Recognition of a large polyvalent protein associated domain by a helical minibinder

The site on this target, a bacterial large polyvalent protein associated domain-containing protein, poses a problem of mixed chemistry. Arginines and carboxylates lie close to aromatic rings and a serine-bearing loop. A partner has to cover the nonpolar surfaces while compensating the polar groups for the water it displaces. The candidate here is a helical minibinder of 84 residues. All structures are computer models, and all binding effects are predicted from them rather than measured.

Target sequence: MTQEISMGVQAQIAEIVQQFNETAFRYSMCRYVPRFEGAYLYLDRHDQGRVDPIVRLRWTGDMAGWECEIFRYSSERYESGESLFPESALIDGTVEGAMQAGLQAYPI

Starting binder sequence: MDEEARAILEEFRRRFEEYEEKADSHEAQSEILRELIAEYSEIRESAEKEGKLELVRQLDFILQDLARELVAIRAAREAEEAAR

Backbone model:
């Protein structure tokens, strides 16, 4: 059963992403830009018109229960964040953790 | 990105698909990954000298993935040997 991401959740995510962009990317031209498709939140990295997929999160009904996948450029597929970073403290079910994991996977 | 750069990335994809299909031991995986890293690092450096910035960016993503996978395969091999 696929749950869609509500407008209320989308608004919370917009605030979280804005905070991350204003801190972790403060001195960078990079920004995450959220995109919502069904149960999925895509966080693409935008850099002066370039758009690179980085992470995708599946909504499970809980702001601390997001399932994190990271885009693997060698295969052009999203793959489990836990598979790529076993036992990572960053993959903690939150959007914030996923954005940090994406930065660890593909440093700017 | 020009057609030559796209051909380079397409050839990489073909080789990586072959790796995914045919590499069936940690030794074979490591050997193929090291070869891919070496070859595409050289191509990346050439691309940088020629100012092919988009190709460099794509190859940097790819090379980061390959390096990460090689580390993971080494760890898996060590775990397999320790289990014997």
């Amino acid at each position: 059963m696929t749950q869609e991401i509500s407008m209320g959740v989308q608004a919370q995510i917009a605030e979280i992403v804005q905070q991350f962009n204003e801190t972790a990317f403060r001195y960078s031209m990079c920004r995450y830009v959220p995109r919502f498709e069904g149960a999925y939140l895509y966080l693409d990295r935008h850099d002066q018109g370039r758009v690179d997929p980085i992470v995708r999160l599946r909504w499970t009904g809980d702001m601390a229960g997001w399932e994190c996948e990271i885009f693997r450029y060698s295969s052009e597929r999203y793959e489990s964040g836990e598979s790529l970073f076993p036992e990572s403290a960053l993959i903690d079910g939150t959007v914030e953790g996923a954005m940090q994991a994406g930065l660890q996977a593909y440093p700017i | 990105m020009d057609e030559e750069a796209r051909a380079i990335l397409e050839e990489f994809r073909r080789r990586f698909e072959e790796y995914e299909e045919k590499a069936d031991s940690h030794e074979a995986q490591s050997e193929i990954l090291r070869e891919l890293i070496a070859e595409y690092s050289e191509i990346r450096e050439s691309a940088e000298k020629e100012g092919k910035l988009e190709l460099v960016r794509q190859l940097d993503f790819i090379l980061q993935d390959l390096a990460r996978e090689l580390v993971a395969i080494r760890a898996a091999r060590e775990a397999e040997e320790a289990a014997r």

The binder faces the site with helices 1 and 3. Opposite them lie the target's strand residues R45, R50, D52, R72, E76 and R77, its loop segment Y73–S75, and a patch formed by F85, A105 and Y106. Mutations are always in the binder. Each design is made from, and compared with, the template, meaning the best sequence so far.

1. Q58V/F61W changes two residues of helix 3. Q58 only grazes the target's D52 and Y73, whereas F61 lies against its R45, D52, Y73 and Y106. The design is predicted to weaken binding greatly, and no reliable arrangement of the complex emerges. The larger indole may not fit the space that holds a phenyl ring, though valine, which favors helices less than glutamine does, could contribute. The starting sequence remains the template.

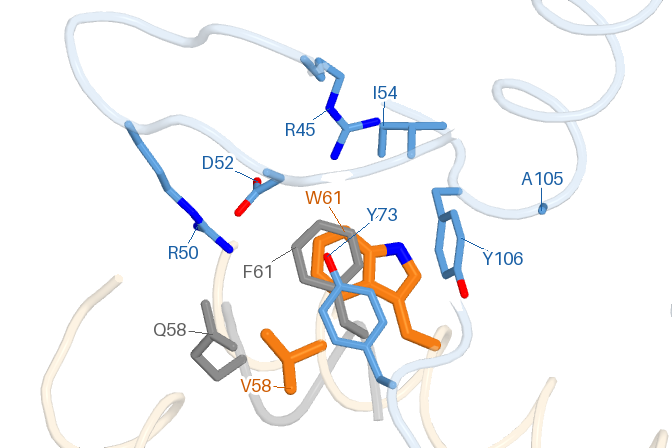
Close-up of F61W and Q58V near target R45, D52, Y73 and Y106, with old side chains in gray, new ones in orange and target residues in blue. Dashes in these pictures mark polar contacts in a single prediction; the text follows the consensus of the predictions, so the two can differ.

2. F16V/D65E alters both contact helices. F16 rests on the target's R72, S74 and S75. D65 touches target R72 and hydrogen bonds to Y106 and the backbone of Y73 and S74. This is a far poorer predicted binder, with no dependable docking geometry, and it is dropped. Valine lacks the reach of a ring, and the extra methylene of glutamate may carry the carboxylate past its partners. Either could explain the loss.

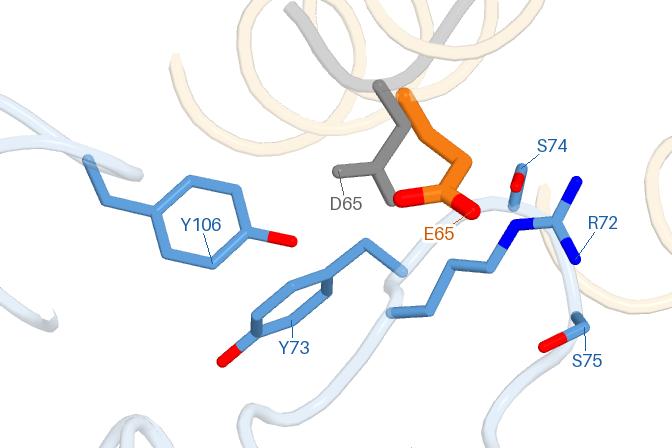
D65E overlaid on the template's pose, with target R72, Y73, S74, S75 and Y106.

3. F16Y/E48R adds a hydroxyl to the ring that meets target R72, S74 and S75, and reverses the charge of a helix 2 residue with no lasting target contact. The pair is predicted to strengthen binding and becomes the template. Y16 still lies against the target serines and now hydrogen bonds to R72, while R48 stays out of the interface. A phenol plausibly suits this polar spot because it offers both a flat face and a hydrogen-bonding tip, but the two mutations are not tested separately.

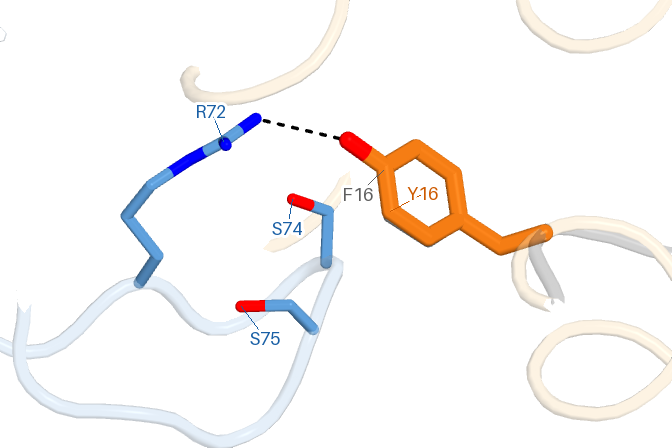
F16Y beside target R72, S74 and S75.

4. F12Y/E20M acts on helix 1, where F12 leans on target S74 and E20 forms a salt bridge with target R77. Predicted binding is much weaker, so the template stands. Y12 keeps the contact with S74 and adds a hydrogen bond to its backbone, but M20 finds no stable partner. Loss of the ion pair is a reasonable suspect. The new hydroxyl may also cost more in desolvation than its bond repays.

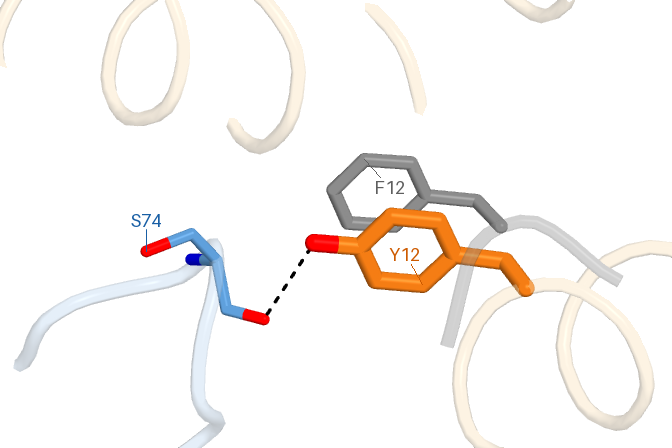
F12Y next to target S74.

5. F12Y/I62F combines the same tyrosine, in place of the phenylalanine on target S74, with a ring in place of the isoleucine touching target Y73. The result is a poorer predicted binder and is not kept. Y12 hydrogen bonds to S74, and F62 still meets Y73. Elsewhere, binder Q64 reaches target Y106 and binder D65 gains a hydrogen bond to S74, while binder Y16 slips off target S75. The bulkier residues may shift the helices slightly, but the contacts do not clearly explain the decline.

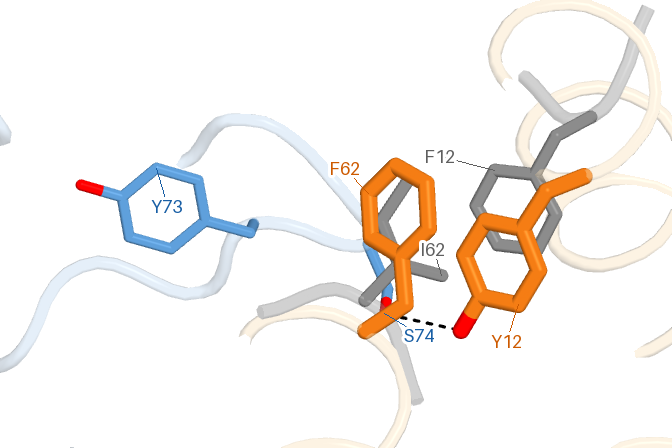
I62F and F12Y with target Y73 and S74.

6. F12Y/Y16V changes both helix 1 rings: F12, on target S74, and Y16, which covers target S74 and S75 and bonds to R72. It is predicted to weaken binding severely, the complex cannot be modelled with confidence, and the design is discarded. F12Y still allows a defined complex in designs 4 and 5, whereas both designs with V16 lack one. This suggests that a short, branched side chain at 16 leaves the target loop poorly supported.

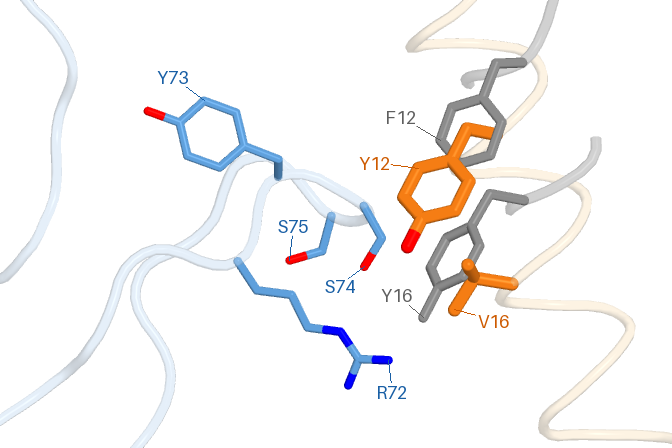
Y16V and F12Y near target R72, Y73, S74 and S75.

7. Q64Y/E69D modifies helix 3. Q64 just brushes the target's A105, Y106 and P107, and E69 pairs with target R72. This design is a better predicted binder and takes over as the template. Y64 settles against Y106 and P107, and the shorter D69 retains the salt bridge. Binder D65 gains a hydrogen bond to target S74 while loosening its packing against Y73. Aromatic rings often associate well with proline, and aspartate has less flexibility to lose on binding than glutamate, so either mutation could be responsible.

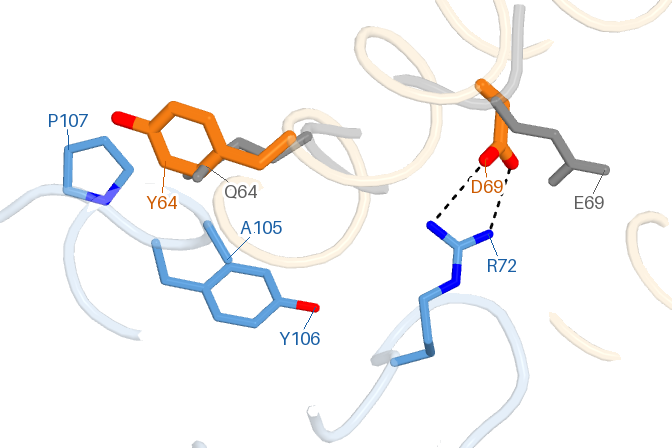
Q64Y and E69D with target R72, A105, Y106 and P107.

8. F12L/E54W replaces the ring on target S74 and the glutamate that pairs with target R50. Together they are predicted to weaken binding, and neither is carried forward. L12 makes no persistent contact, and W54 only skims R50. Binder I62 now touches target S74, but binder F61 loses target R45. Tryptophan can stack on arginine, yet here it appears to give little in return for the lost salt bridge, and leucine seems not to replace the ring's surface.

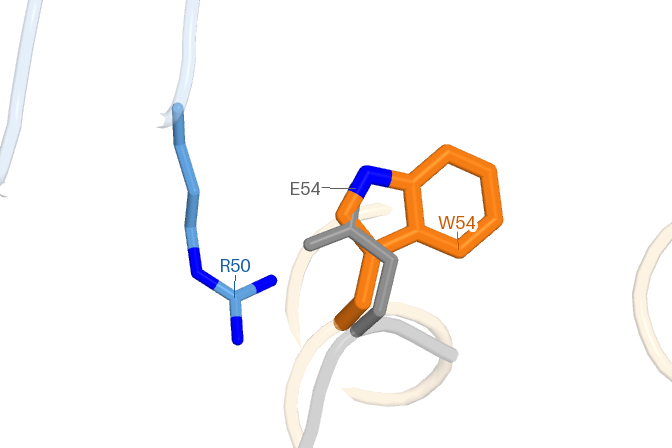
E54W beside target R50.

9. A7R/R77K involves binder A7 in helix 1 and binder R77 in helix 3, neither of which has a regular contact with the target. Predicted binding is essentially unchanged, and the template is retained. R7 and K77 also stay clear of the target, which probably explains the indifference.

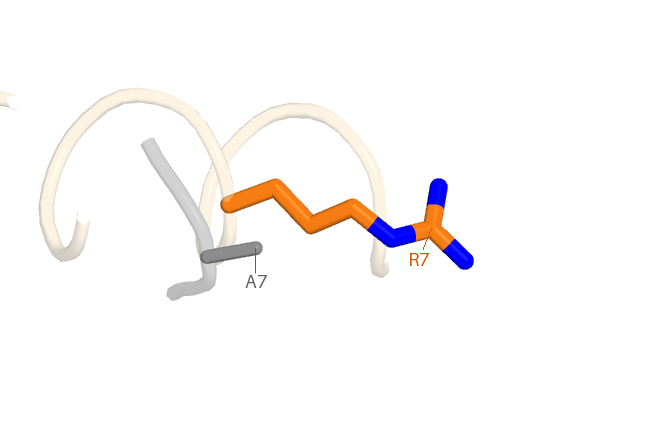
A7R, with no target residue near enough to be drawn.

10. R13H/D65Y exchanges two charged residues for rings. R13 forms a salt bridge with target E76. In this template D65 pairs with target R72 and hydrogen bonds to S74, Y106 and the loop backbone. A far poorer predicted binder results, with no trustworthy bound structure, and it is set aside. Histidine is shorter than arginine and mostly neutral, and tyrosine is unlikely to fit where a compact carboxylate gathers hydrogen bonds. Both replacements of D65 accompany the loss of a defined complex, although each comes with another mutation.

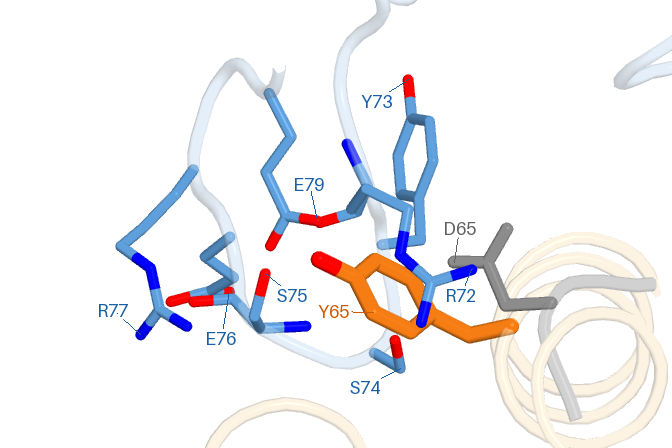
D65Y overlaid on the template's pose, with target R72, Y73, S74, S75, E76 and R77.

11. I62V/Y64I trims the isoleucine on target Y73 and removes the ring on target Y106 and P107. The design is predicted to bind about as well as the template, which stays in place. V62 still reaches Y73, and I64 keeps Y106 but not P107. Binder D65 regains contact with target Y73 and gives up a hydrogen bond to S74, while binder F61 parts from target R45. Smaller aliphatic residues seem adequate here, which cautions against crediting the gain in design 7 to Y64 alone.

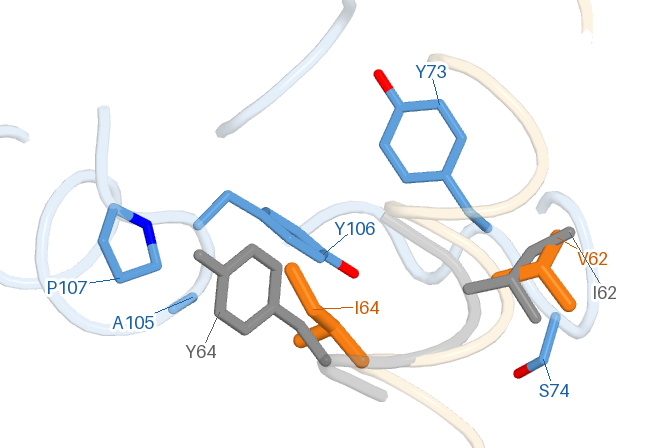
Y64I and I62V with target Y73, S74, Y106 and P107.

12. Y64Q/R68L restores glutamine at the position facing target Y106 and P107. It also replaces R68, which lies against target F85 and A105, hydrogen bonds to the A105 backbone and sits near the like charge of target R72. Predicted binding holds roughly level, and the template is unchanged. Q64 touches Y106, L68 nestles against target L84 and F85, and binder Y16 loses its hydrogen bond to R72. Nonpolar contact and relief of charge repulsion may offset the missing hydrogen bonds.

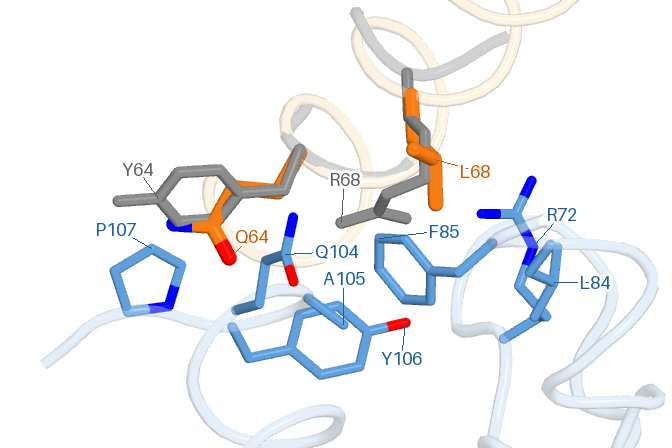
R68L and Y64Q near target R72, L84, F85, A105, Y106 and P107.

13. F12H/F61A puts a polar ring in place of the phenyl on target S74 and cuts back the phenyl among target R45, D52, Y73 and Y106. The mutations are predicted to weaken binding sharply and are not adopted. The model gives no convincing placement of the binder. Alanine would leave a gap in the middle of the interface, a likely cause, though H12 may share the responsibility.

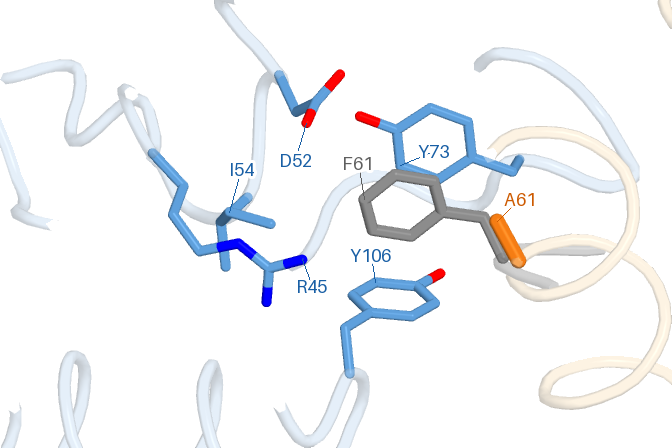
F61A overlaid on the template's pose, with target R45, D52, I54, Y73 and Y106.

14. Y16L/E54D removes the phenol that engages target R72, S74 and S75, and shortens the acid paired with target R50. This is a much poorer predicted binder, and the template stays. L16 touches only S74, whereas D54 preserves its salt bridge. Binder R57 draws closer to target D52, but the salt bridges from binder E20 to target R77 and from binder D65 to target R72 disappear. As with valine, the absence of a ring at 16 may unsettle the surrounding polar contacts.

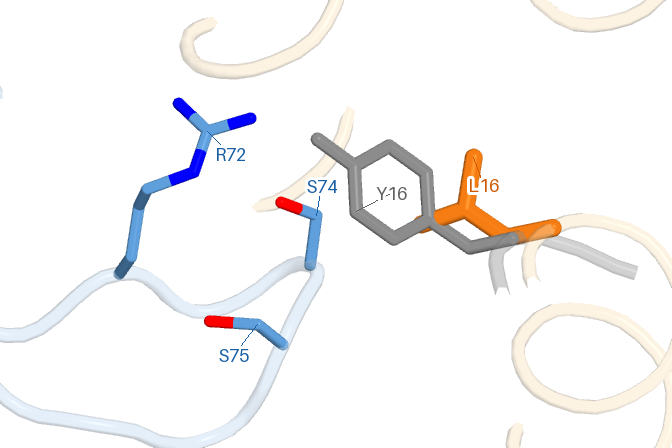
Y16L beside target R72, S74 and S75.

15. F12M/F61P replaces the phenylalanines that meet target S74 and the target's R45, D52, Y73 and Y106, respectively. Binding is predicted to weaken greatly, so the design is passed over. M12 has no consistent contact, although binder I62 now reaches S74. P61 touches the two tyrosines but misses R45 and D52. Proline fills less space and lacks the backbone NH that a helix needs, so it may harm both the fit and helix 3 itself.

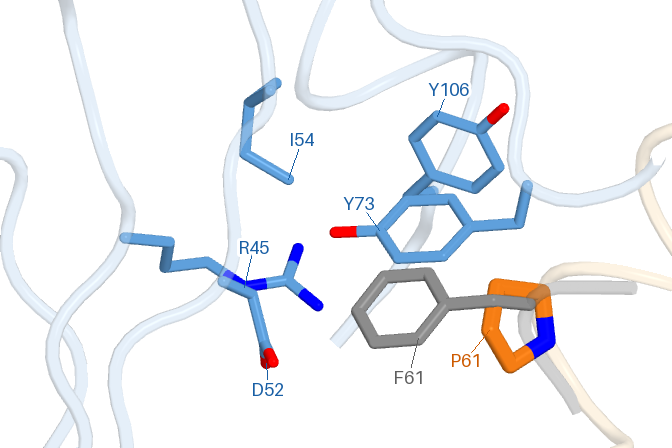
F61P among target R45, D52, I54, Y73 and Y106.

16. R57E/I62Y reverses the charge of R57, which pairs with target D52 while lying against the like-charged target R50, and enlarges the residue on target Y73. The outcome is a far poorer predicted binder that does not displace the template. E57 pairs with R50, but the D52 bridge is gone and binder E54 loses its own bridge to R50. Y62 still touches Y73. The two glutamates may compete for one arginine, and a ring at 62 may crowd the interface, as it may in design 5.

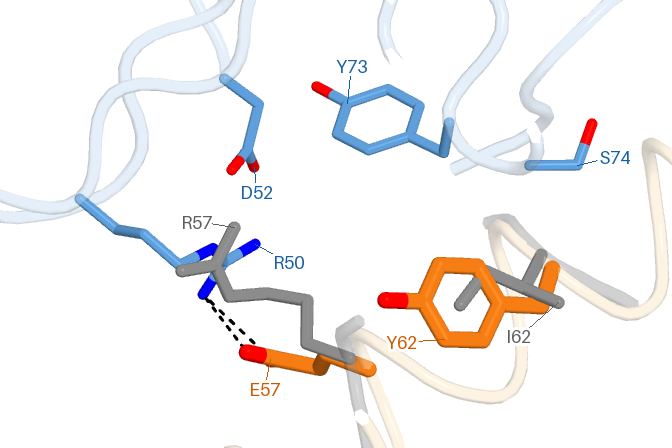
R57E and I62Y with target R50, D52, Y73 and S74.

The best design overall is design 7, which carries F16Y/E48R/Q64Y/E69D. It is a far better predicted binder than the starting sequence, and its interface is modelled with confidence.

Final binder sequence: MDEEARAILEEFRRRYEEYEEKADSHEAQSEILRELIAEYSEIRESARKEGKLELVRQLDFILYDLARDLVAIRAAREAEEAAR

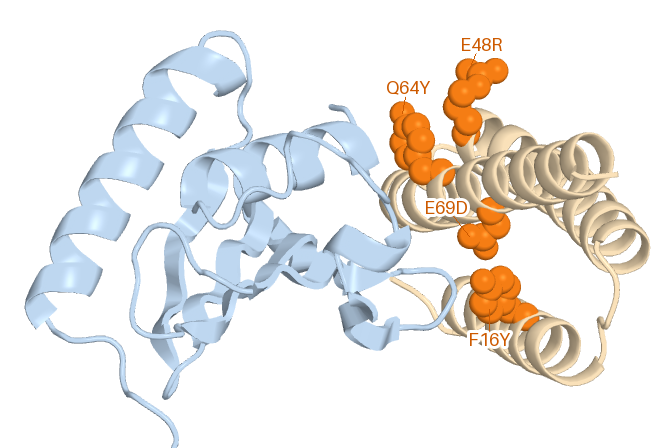
The whole final complex, with the target in pale blue, the binder in pale orange and side chains that differ from the start as orange spheres.

Because the mutations come in pairs, the preferences of single positions are inferences. The predictions favor a core of three binder residues: phenylalanine at 61, among target R45, D52, Y73 and Y106; an aromatic ring at 16, with tyrosine in the best design, over target R72, S74 and S75; and aspartate at 65, bonded to the target's Y73–S74 backbone and Y106. Phenylalanine is also favored at 12, where every design with a replacement fares worse.

Around this core, the predictions favor keeping complementary charges: binder R13 with target E76, E20 with target R77, E54 with target R50, R57 with target D52, and an acid at 69 with target R72. There appears to be more freedom at binder positions 64 (tyrosine, isoleucine or glutamine) and 68 (arginine or leucine), while 62 suits isoleucine or valine. They disfavor aliphatic residues at 16, larger or smaller residues at 61, longer side chains at 65, rings at 62, and exchanges that give up an established salt bridge.